The target is a DUF2508 family protein from a Clostridiaceae bacterium, and the binder is a 92-residue minibinder.

Target sequence: MIGILKNNATKIFDRIREFDREKKEKKRLEMEYAMLQEELYKTNIQIRSAYNNFNNTTDKDCISYYLFLIKALEARYALLLKQAKDIDYA
Starting binder sequence: MESELLKAALDLAISQYSVADEKSDAKKKGDDAEVGKLSKKASKLLKEGERLRKYLDSEKKAAKDDDDDDALESVKQALNIVKKAEKLLKSE

Co-folded model of the target and the binder:
């Protein structure tokens, strides 16, 4: 009887320890997702600025520069989106 | 800001601008064979630009009819991208 009670107490503490690990993992994933959302926001601002600069320039070399810059920023945005989608959160 | 129409316009405009730049360089070097080759490529890209602009004009009307300001902004930006690149390519 005493050995059974000690085993039950051990199972209860193991369950509490597993719950704490699950909580820490969920919090870590939530923080990573929040960091990706901040990077998405910043990248979107950079994209908007690049489009505005493209619209307001007539110089051939500047037009080329902003076309490539926009392409690179759009690719970065797509990569960040993929990383955010790979994170399972609820 | 990201949309498939903007991606298509960017890809086409980059191609149009690259051919315009290569054609300008070939003219400076007097490489008539390369100029001829690039002129054929330019004609194909301008044809694709005409098709994309017609599609974008249709999408612009749809966005206005739906009062979809975000879609309208994206289509206007895509049109501006293609038109600027085509203007340069046509001048070469």
């Amino acid at each position: 009887m005493i050995g059974i009670l000690k085993n039950n107490a051990t199972k209860i503490f193991d369950r509490i320890r597993e719950f704490d690990r699950e909580k820490k993992e969920k919090k870590r994933l939530e923080m990573e997702y929040a960091m990706l959302q901040e990077e998405l926001y910043k990248t979107n601002i950079q994209i908007r600025s690049a489009y505005n600069n493209f619209n307001n320039t007539t110089d051939k070399d500047c037009i080329s520069y902003y076309l490539f810059l926009i392409k690179a920023l759009e690719a970065r945005y797509a990569l960040l989106l993929k990383q955010a989608k790979d994170i399972d959160y609820a | 800001m990201e949309s498939e129409l903007l991606k298509a316009a960017l890809d086409l405009a980059i191609s149009q601008y690259s051919v315009a730049d290569e054609k300008s360089d070939a003219k400076k070097k007097g490489d008539d064979a390369e100029v001829g080759k690039l002129s054929k490529k330019a004609s194909k890209l301008l044809k694709e630009g005409e098709r994309l602009r017609k599609y974008l004009d249709s999408e612009k009307k749809a966005a206005k009819d739906d009062d979809d300001d975000d879609a309208l902004e994206s289509v206007k930006q895509a049109l501006n991208i293609v038109k600027k690149a085509e203007k340069l390519l046509k001048s070469e």

Every structure and every binding effect reported below comes from computation, not from an experiment.

## Round 1: D11N

The first swap, D11N, changes a residue in helix 1 of the binder. In the starting design, Asp11 forms a salt bridge with the target's Lys71. Asparagine has nearly the same size and shape but carries no charge.

Predicted affinity stays essentially level, and the starting design remains the best design so far. In the model, Asn11 replaces the salt bridge with a hydrogen bond to Lys71, while the neighbouring binder residue Leu10 now also rests against that lysine. Keeping a polar partner for Lys71 is probably enough to offset the lost charge.

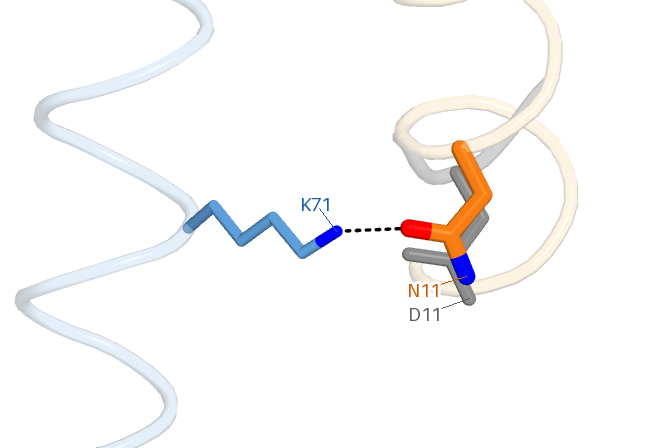
Close-up of D11N, with the old side chain in gray, the new one in orange and the target's Lys71 in blue. Only one of the repeated predictions is pictured each time, with dashes for its possible hydrogen bonds; only those that persist from model to model count as bonds in the text.

## Round 2: A13I

A13I, also in helix 1, replaces a very small side chain with a bulky, branched one. Ala13 of the binder sits against the target's Leu67, where its methyl group makes a modest hydrophobic contact.

The modelled interface deteriorates sharply, and the swap is not kept. With Ile13 the prediction no longer settles on a trustworthy placement of the binder, so there are no new contacts to interpret. Both residues are hydrophobic, which makes size the likelier problem: the helix may lie too close to the target here to admit the larger side chain.

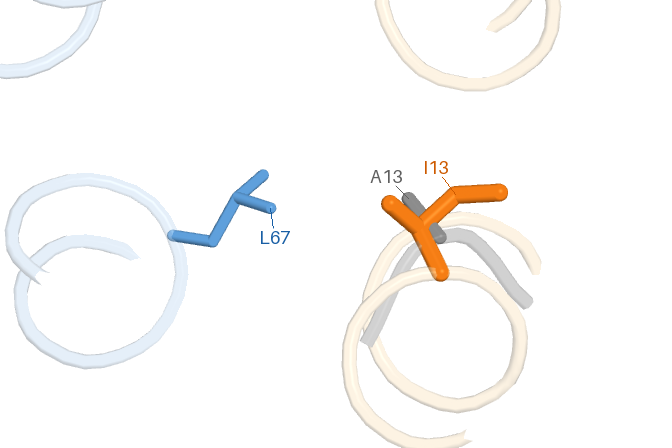
Close-up of A13I, with the target's Leu67.

## Round 3: I14L

I14L exchanges one hydrophobic residue for another of equal size but different branching. Ile14, in helix 1 of the binder, lies against Leu67, Phe68 and the Lys71 side chain of the target.

No meaningful change in predicted affinity follows, and the best design so far stands. Leu14 touches the same three target residues. Elsewhere, the salt bridge between the binder's Asp21 and the target's Lys60 disappears from the model, apparently at little cost. The like-for-like hydrophobic contact probably accounts for the steady result.

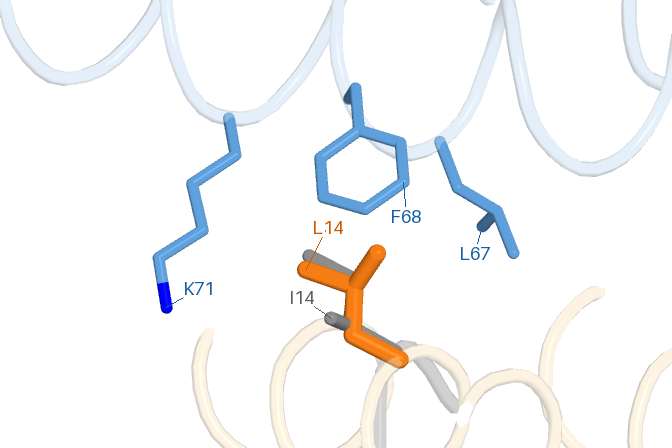
Close-up of I14L, with the target's Leu67, Phe68 and Lys71.

## Round 4: I14R

The same helix 1 position now receives a long, positively charged side chain through I14R. As before, the residue being replaced is Ile14, which covers Leu67, Phe68 and Lys71 of the target.

This swap is predicted to destabilize the complex severely, and it is dropped. The model offers no dependable binding arrangement for the Arg14 version. A likely reason is charge: arginine places a positive group among hydrophobic residues and close to Lys71, which is itself positive.

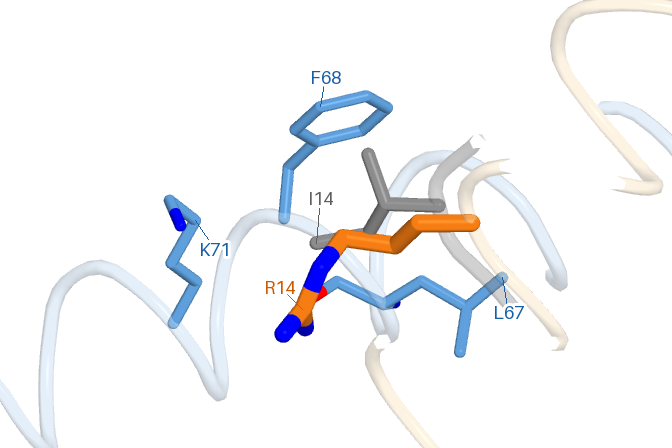
Close-up of I14R, with the target's Leu67, Phe68 and Lys71.

## Round 5: L88F

L88F moves to helix 3, near the binder's C-terminal end. There Leu88 rests against the target's Lys60, and phenylalanine offers a larger, aromatic surface in its place.

The predicted affinity hardly shifts, so Leu88 is retained. Phe88 keeps the contact with Lys60 and adds one with Ile63, as its greater size would allow. The salt bridge between the binder's Asp21 and Lys60 is lost at the same time. The contacts do not show whether these two changes offset each other or whether neither matters much.

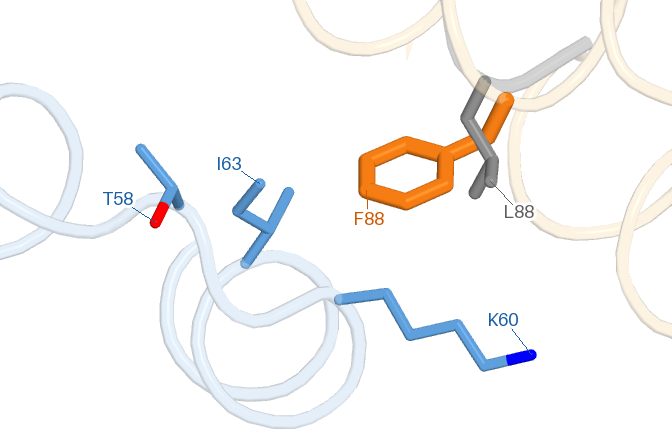
Close-up of L88F, with the target's Thr58, Lys60 and Ile63.

## Round 6: Q77Y

Q77Y tests an aromatic residue in helix 3. Gln77 of the binder does two jobs: it lies against the target's Tyr51 and forms a hydrogen bond to Asn55.

Computed binding comes out roughly even with the best design so far, which does not change. Tyr77 still rests on Tyr51 but gives up the hydrogen bond to Asn55. Meanwhile the binder's Glu73 gains a salt bridge with the target's Arg48. One polar contact is lost and another appears, which may be why the balance holds.

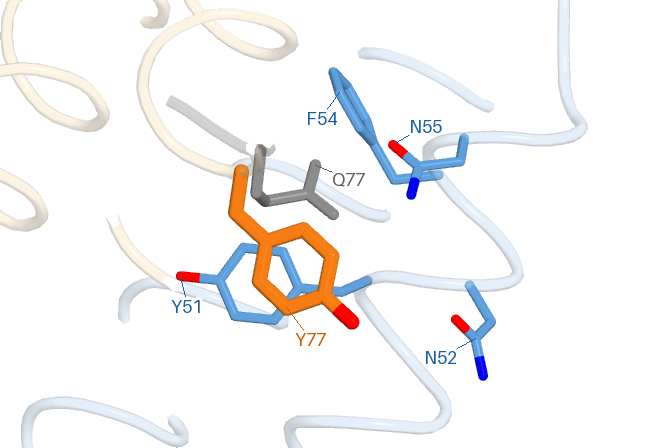
Close-up of Q77Y, with the target's Tyr51, Asn52, Phe54 and Asn55.

## Round 7: A85T

In helix 3, A85T adds a slightly larger side chain that has both a methyl and a hydroxyl group. Ala85 has no lasting contact with the target in the best design so far.

Predicted affinity increases, and A85T is carried forward. Thr85 makes only light contact with the target's Ile63 and Leu67. Its methyl group may add a little hydrophobic cover there, but contacts this slight do not fully explain the improvement.

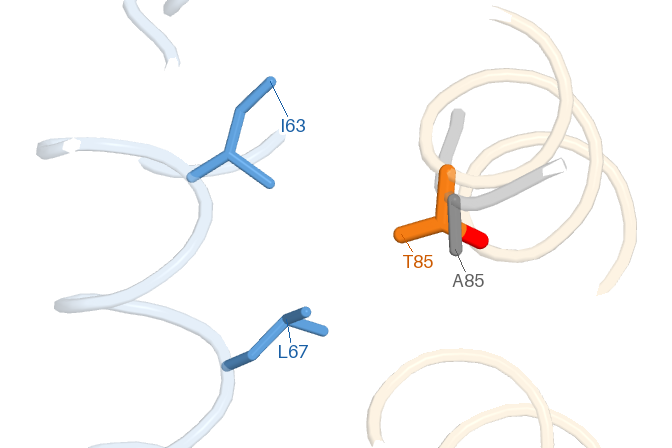
Close-up of A85T, with the target's Ile63 and Leu67.

## Round 8: N80H

N80H is built on the design that now contains Thr85. Asn80, in helix 3 of the binder, forms a hydrogen bond to the target's Asn55, and histidine replaces its small polar side chain with a ring.

The modelled interface neither improves nor deteriorates noticeably, so Asn80 stays. His80 loses the hydrogen bond and instead lies against Phe54 and Asn55. Contact between the histidine ring and aromatic Phe54 plausibly makes up for the missing polar interaction.

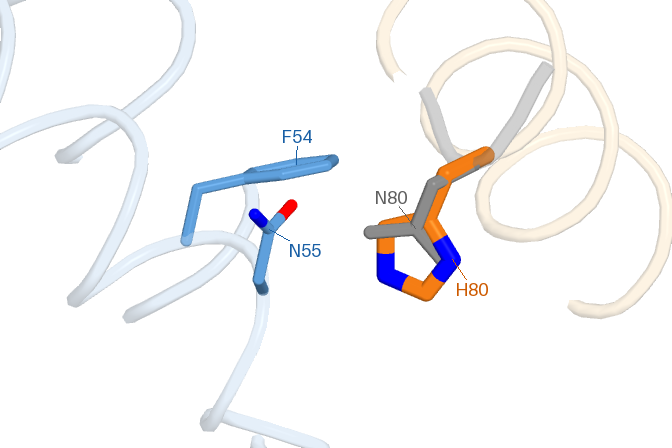
Close-up of N80H, with the target's Phe54 and Asn55.

## Round 9: K7F

K7F turns to the start of helix 1, exchanging a flexible, positively charged residue for a large aromatic one. Lys7 of the binder makes no lasting contact with the target.

The swap is predicted to stabilize the complex, and Phe7 joins Thr85 in the best design so far. Phe7 reaches Lys71, Glu74 and Ala75 of the target. Its neighbours also shift: Leu6 leaves Tyr51 for Glu74, while Ile14 gives up its contact with Lys71 but still rests on Leu67. The most likely source of the gain is the broad hydrophobic surface that Phe7 adds where the binder had been making no use of the target.

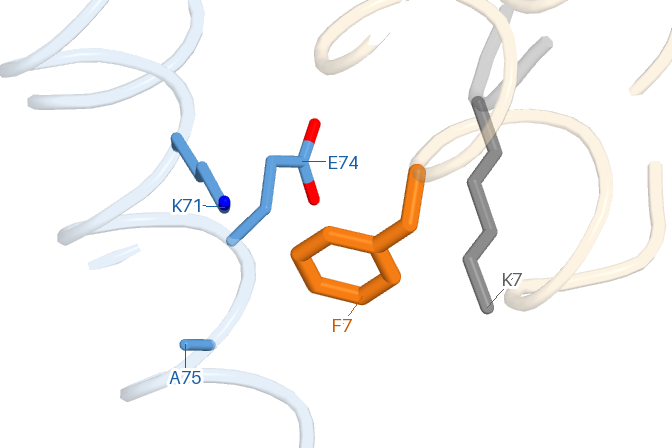
Close-up of K7F, with the target's Lys71, Glu74 and Ala75.

## Round 10: K23I

K23I replaces a charged residue with a hydrophobic one in helix 1. Lys23 has no steady contact with the target.

Predicted affinity is practically unchanged, and Lys23 remains. Ile23 does not establish a lasting contact either. The position seems to lie outside the working interface, so removing its charge has little to act on.

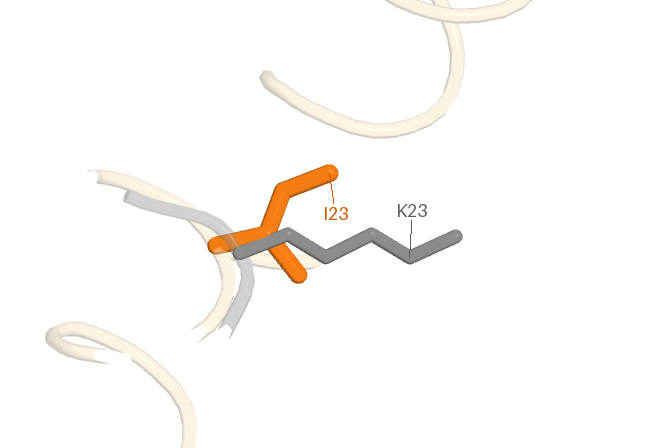
Close-up of K23I, with no target residue close enough to be drawn.

## Round 11: L6I

L6I moves a branch point within a hydrophobic side chain of unchanged size. Since Phe7 was introduced, the neighbouring Leu6 in helix 1 has rested against the target's Glu74.

The computed effect on binding is negligible, and the design keeps Leu6. Ile6 makes the same contact with Glu74. With size and hydrophobic character preserved, the model appears to treat the two residues as near equivalents.

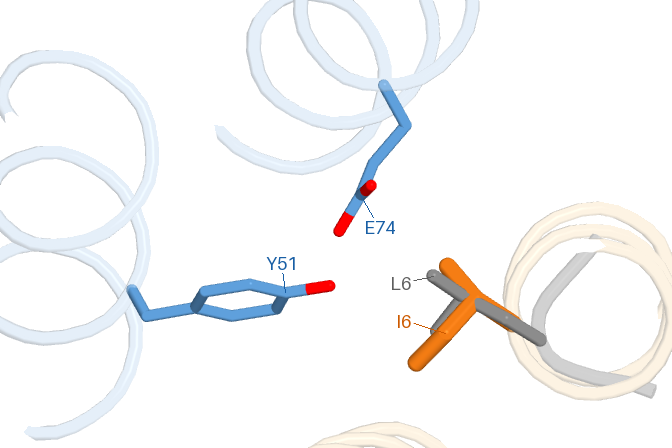
Close-up of L6I, with the target's Tyr51 and Glu74.

## Round 12: D11S

D11S returns to the partner of Lys71. Asp11 still holds its salt bridge with that target residue, and serine is both shorter and uncharged.

This time predicted affinity decreases, so Asp11 stays in place. Ser11 does form a hydrogen bond to Lys71, as Asn11 did in round 1 without a clear penalty. Loss of charge therefore cannot be the whole explanation. Serine's shorter reach may make it a weaker partner, although the two swaps were tested in different versions of the binder.

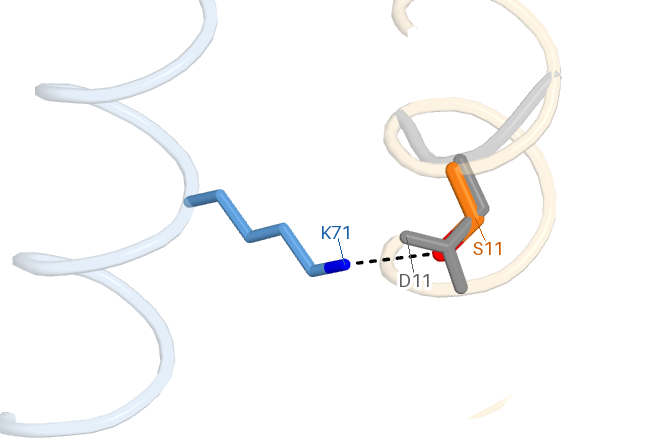
Close-up of D11S, with the target's Lys71.

## Round 13: E50K

E50K reverses a charge in helix 2 of the binder. Glu50 has no steady contact with the target.

The prediction is nearly indifferent to the swap, and Glu50 is kept. Lys50 gains no lasting contact. Even a full change from negative to positive appears to matter little this far from the target's surface.

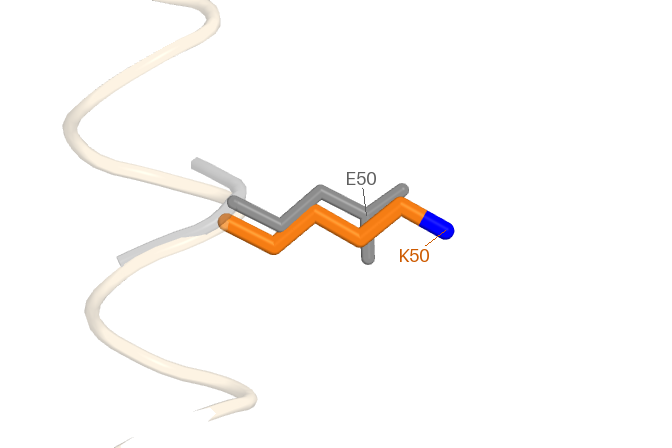
Close-up of E50K, with no target residue close enough to be drawn.

## Round 14: D11Y

D11Y puts a large aromatic residue at the helix 1 position where Asp11 pairs with the target's Lys71.

The modelled interface deteriorates heavily, and the swap is rejected. No reliable placement of the binder emerges with Tyr11. Because the uncharged Asn11 was tolerated, the bulk of tyrosine is a more likely cause than the missing charge alone.

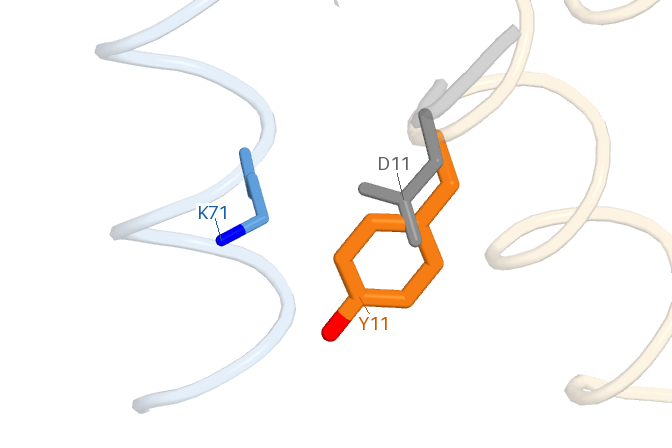
Close-up of D11Y, with the target's Lys71.

## Round 15: Q77N

Q77N shortens a helix 3 side chain while keeping its amide group. In the best design so far, Gln77 lies against the target's Tyr51 and hydrogen-bonds to Asn55.

Predicted affinity increases, and Asn77 is carried forward with Phe7 and Thr85. Asn77 keeps the contact with Tyr51 but loses the hydrogen bond to Asn55, while the binder's Glu73 gains a salt bridge with Arg48. That new charge pair may help. It also appeared with Tyr77 in round 6, however, without a clear benefit, so the contacts leave the improvement only partly explained.

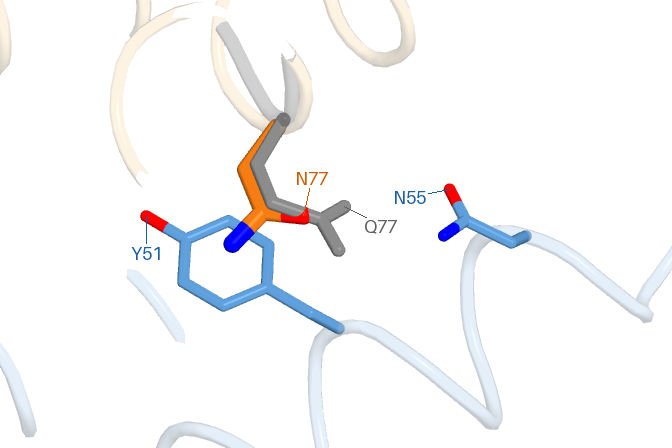
Close-up of Q77N, with the target's Tyr51 and Asn55.

## Round 16: D11T

D11T again replaces the acidic residue that forms a salt bridge with the target's Lys71, now with a small, branched and uncharged one.

The swap is predicted to destabilize the complex, and Asp11 survives again. Thr11 makes only fleeting contact with Lys71, and the nearby Ala13 loses its contact with Leu67. Threonine probably gives the lysine too weak a polar partner.

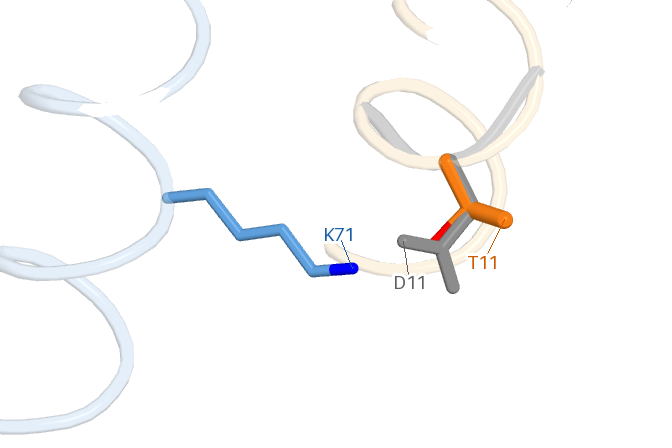
Close-up of D11T, with the target's Lys71.

## Round 17: E34G

E34G removes an entire side chain from helix 2. Glu34 of the binder has no steady contact with the target.

Predicted affinity holds about where it was, and Glu34 stays. Gly34 makes no lasting contact either, so the interface has little reason to respond. Glycine often weakens helices, but this result does not speak to how stable the binder is on its own.

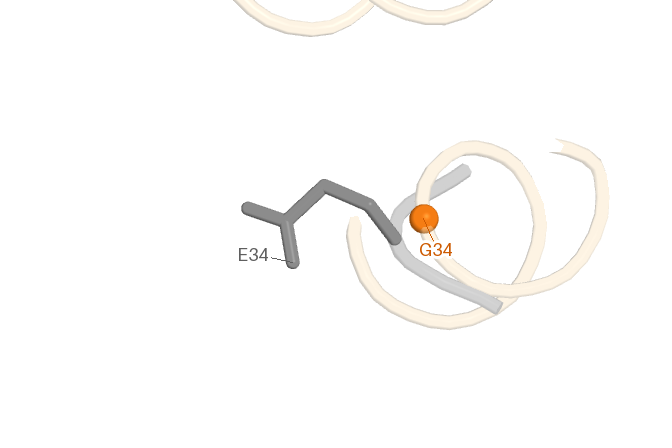
Close-up of E34G, with no target residue close enough to be drawn.

## Round 18: L72A

L72A trims a hydrophobic side chain near the start of helix 3. Leu72 does not touch the target steadily.

There is no appreciable effect on predicted affinity, and the best design so far keeps Leu72. Ala72 also lacks a lasting contact. As the larger side chain was not covering the target, shortening it removes nothing visible from the interface.

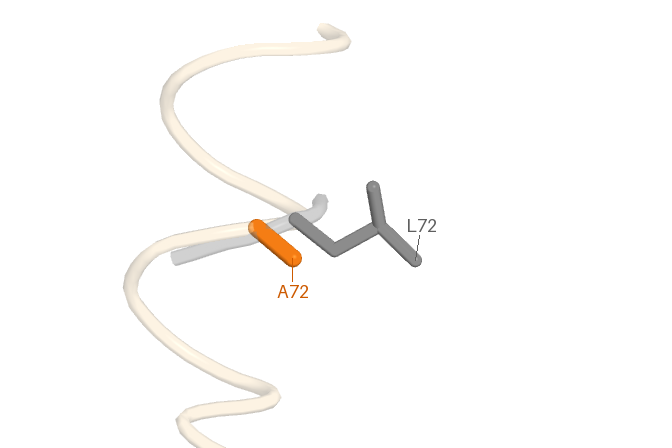
Close-up of L72A, with no target residue close enough to be drawn.

## Round 19: L6I

L6I is tried again, now in a binder that also contains Asn77. Leu6 still rests against the target's Glu74.

The outcome is once more close to neutral, and Leu6 remains. Ile6 preserves the Glu74 contact. In helix 3, Lys84 gains a contact with Asn55 and Thr85 a firmer one with Leu67, while Ile81 loses its contact with Ile70. These small shifts may cancel out, and the close similarity of leucine and isoleucine fits the result in both backgrounds.

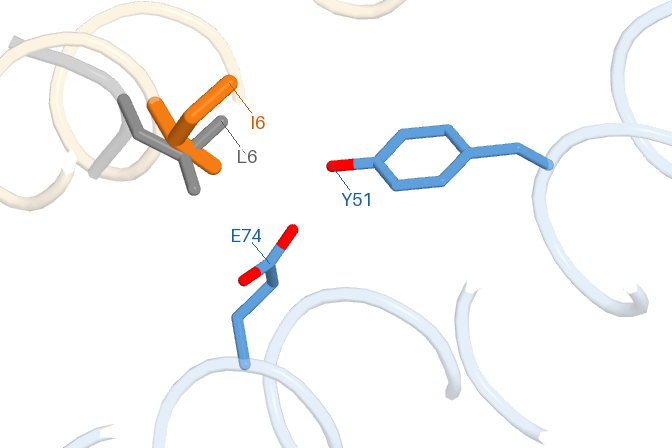
Close-up of L6I, with the target's Tyr51 and Glu74.

## The final design

The best design overall carries K7F + Q77N + A85T. Its predicted affinity is far higher than that of the starting design, and its modelled interface is confident.

Final binder sequence: MESELLFAALDLAISQYSVADEKSDAKKKGDDAEVGKLSKKASKLLKEGERLRKYLDSEKKAAKDDDDDDALESVKNALNIVKKTEKLLKSE

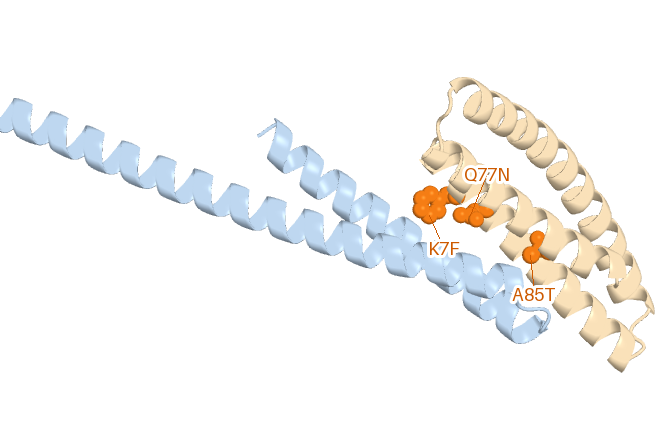
The whole final complex, with the target in pale blue, the binder in pale orange and the side chains that differ from the start as orange spheres.

## What this target wants from a binder

The predictions favor two binder helices, 1 and 3, that together cover a largely hydrophobic surface edged with charge. In helix 1, position 7 benefits from a large aromatic residue against Lys71, Glu74 and Ala75. Position 6 accepts leucine or isoleucine. Position 14 needs an uncharged hydrophobic side chain over Leu67 and Phe68, and position 13 favors something as small as alanine beside Leu67.

Position 11 should offer Lys71 a compact polar partner. Aspartate is the safest choice; asparagine held level in the starting design, whereas serine and threonine were predicted to be worse. Asp21 can pair with Lys60, but losing that salt bridge coincided with little change in two rounds.

In helix 3, asparagine is the best residue tried at position 77, beside Tyr51, and Glu73 can pair with Arg48. Threonine at 85 helps for reasons the contacts only partly reveal. Position 88 tolerates leucine or phenylalanine near Lys60. Leu10, Tyr17, Ile81 and Lys84 also contribute contacts, with the Lys84 side chain hydrogen-bonding to the backbone of Phe54, Asn55 and Thr57. None of these four was varied, so their importance is inferred from the model alone.

The clearest things to avoid are added bulk at position 13, a positive charge at position 14 and a large aromatic residue at position 11. Swaps at positions 23, 34, 50 and 72, away from the contacts, are predicted to change little.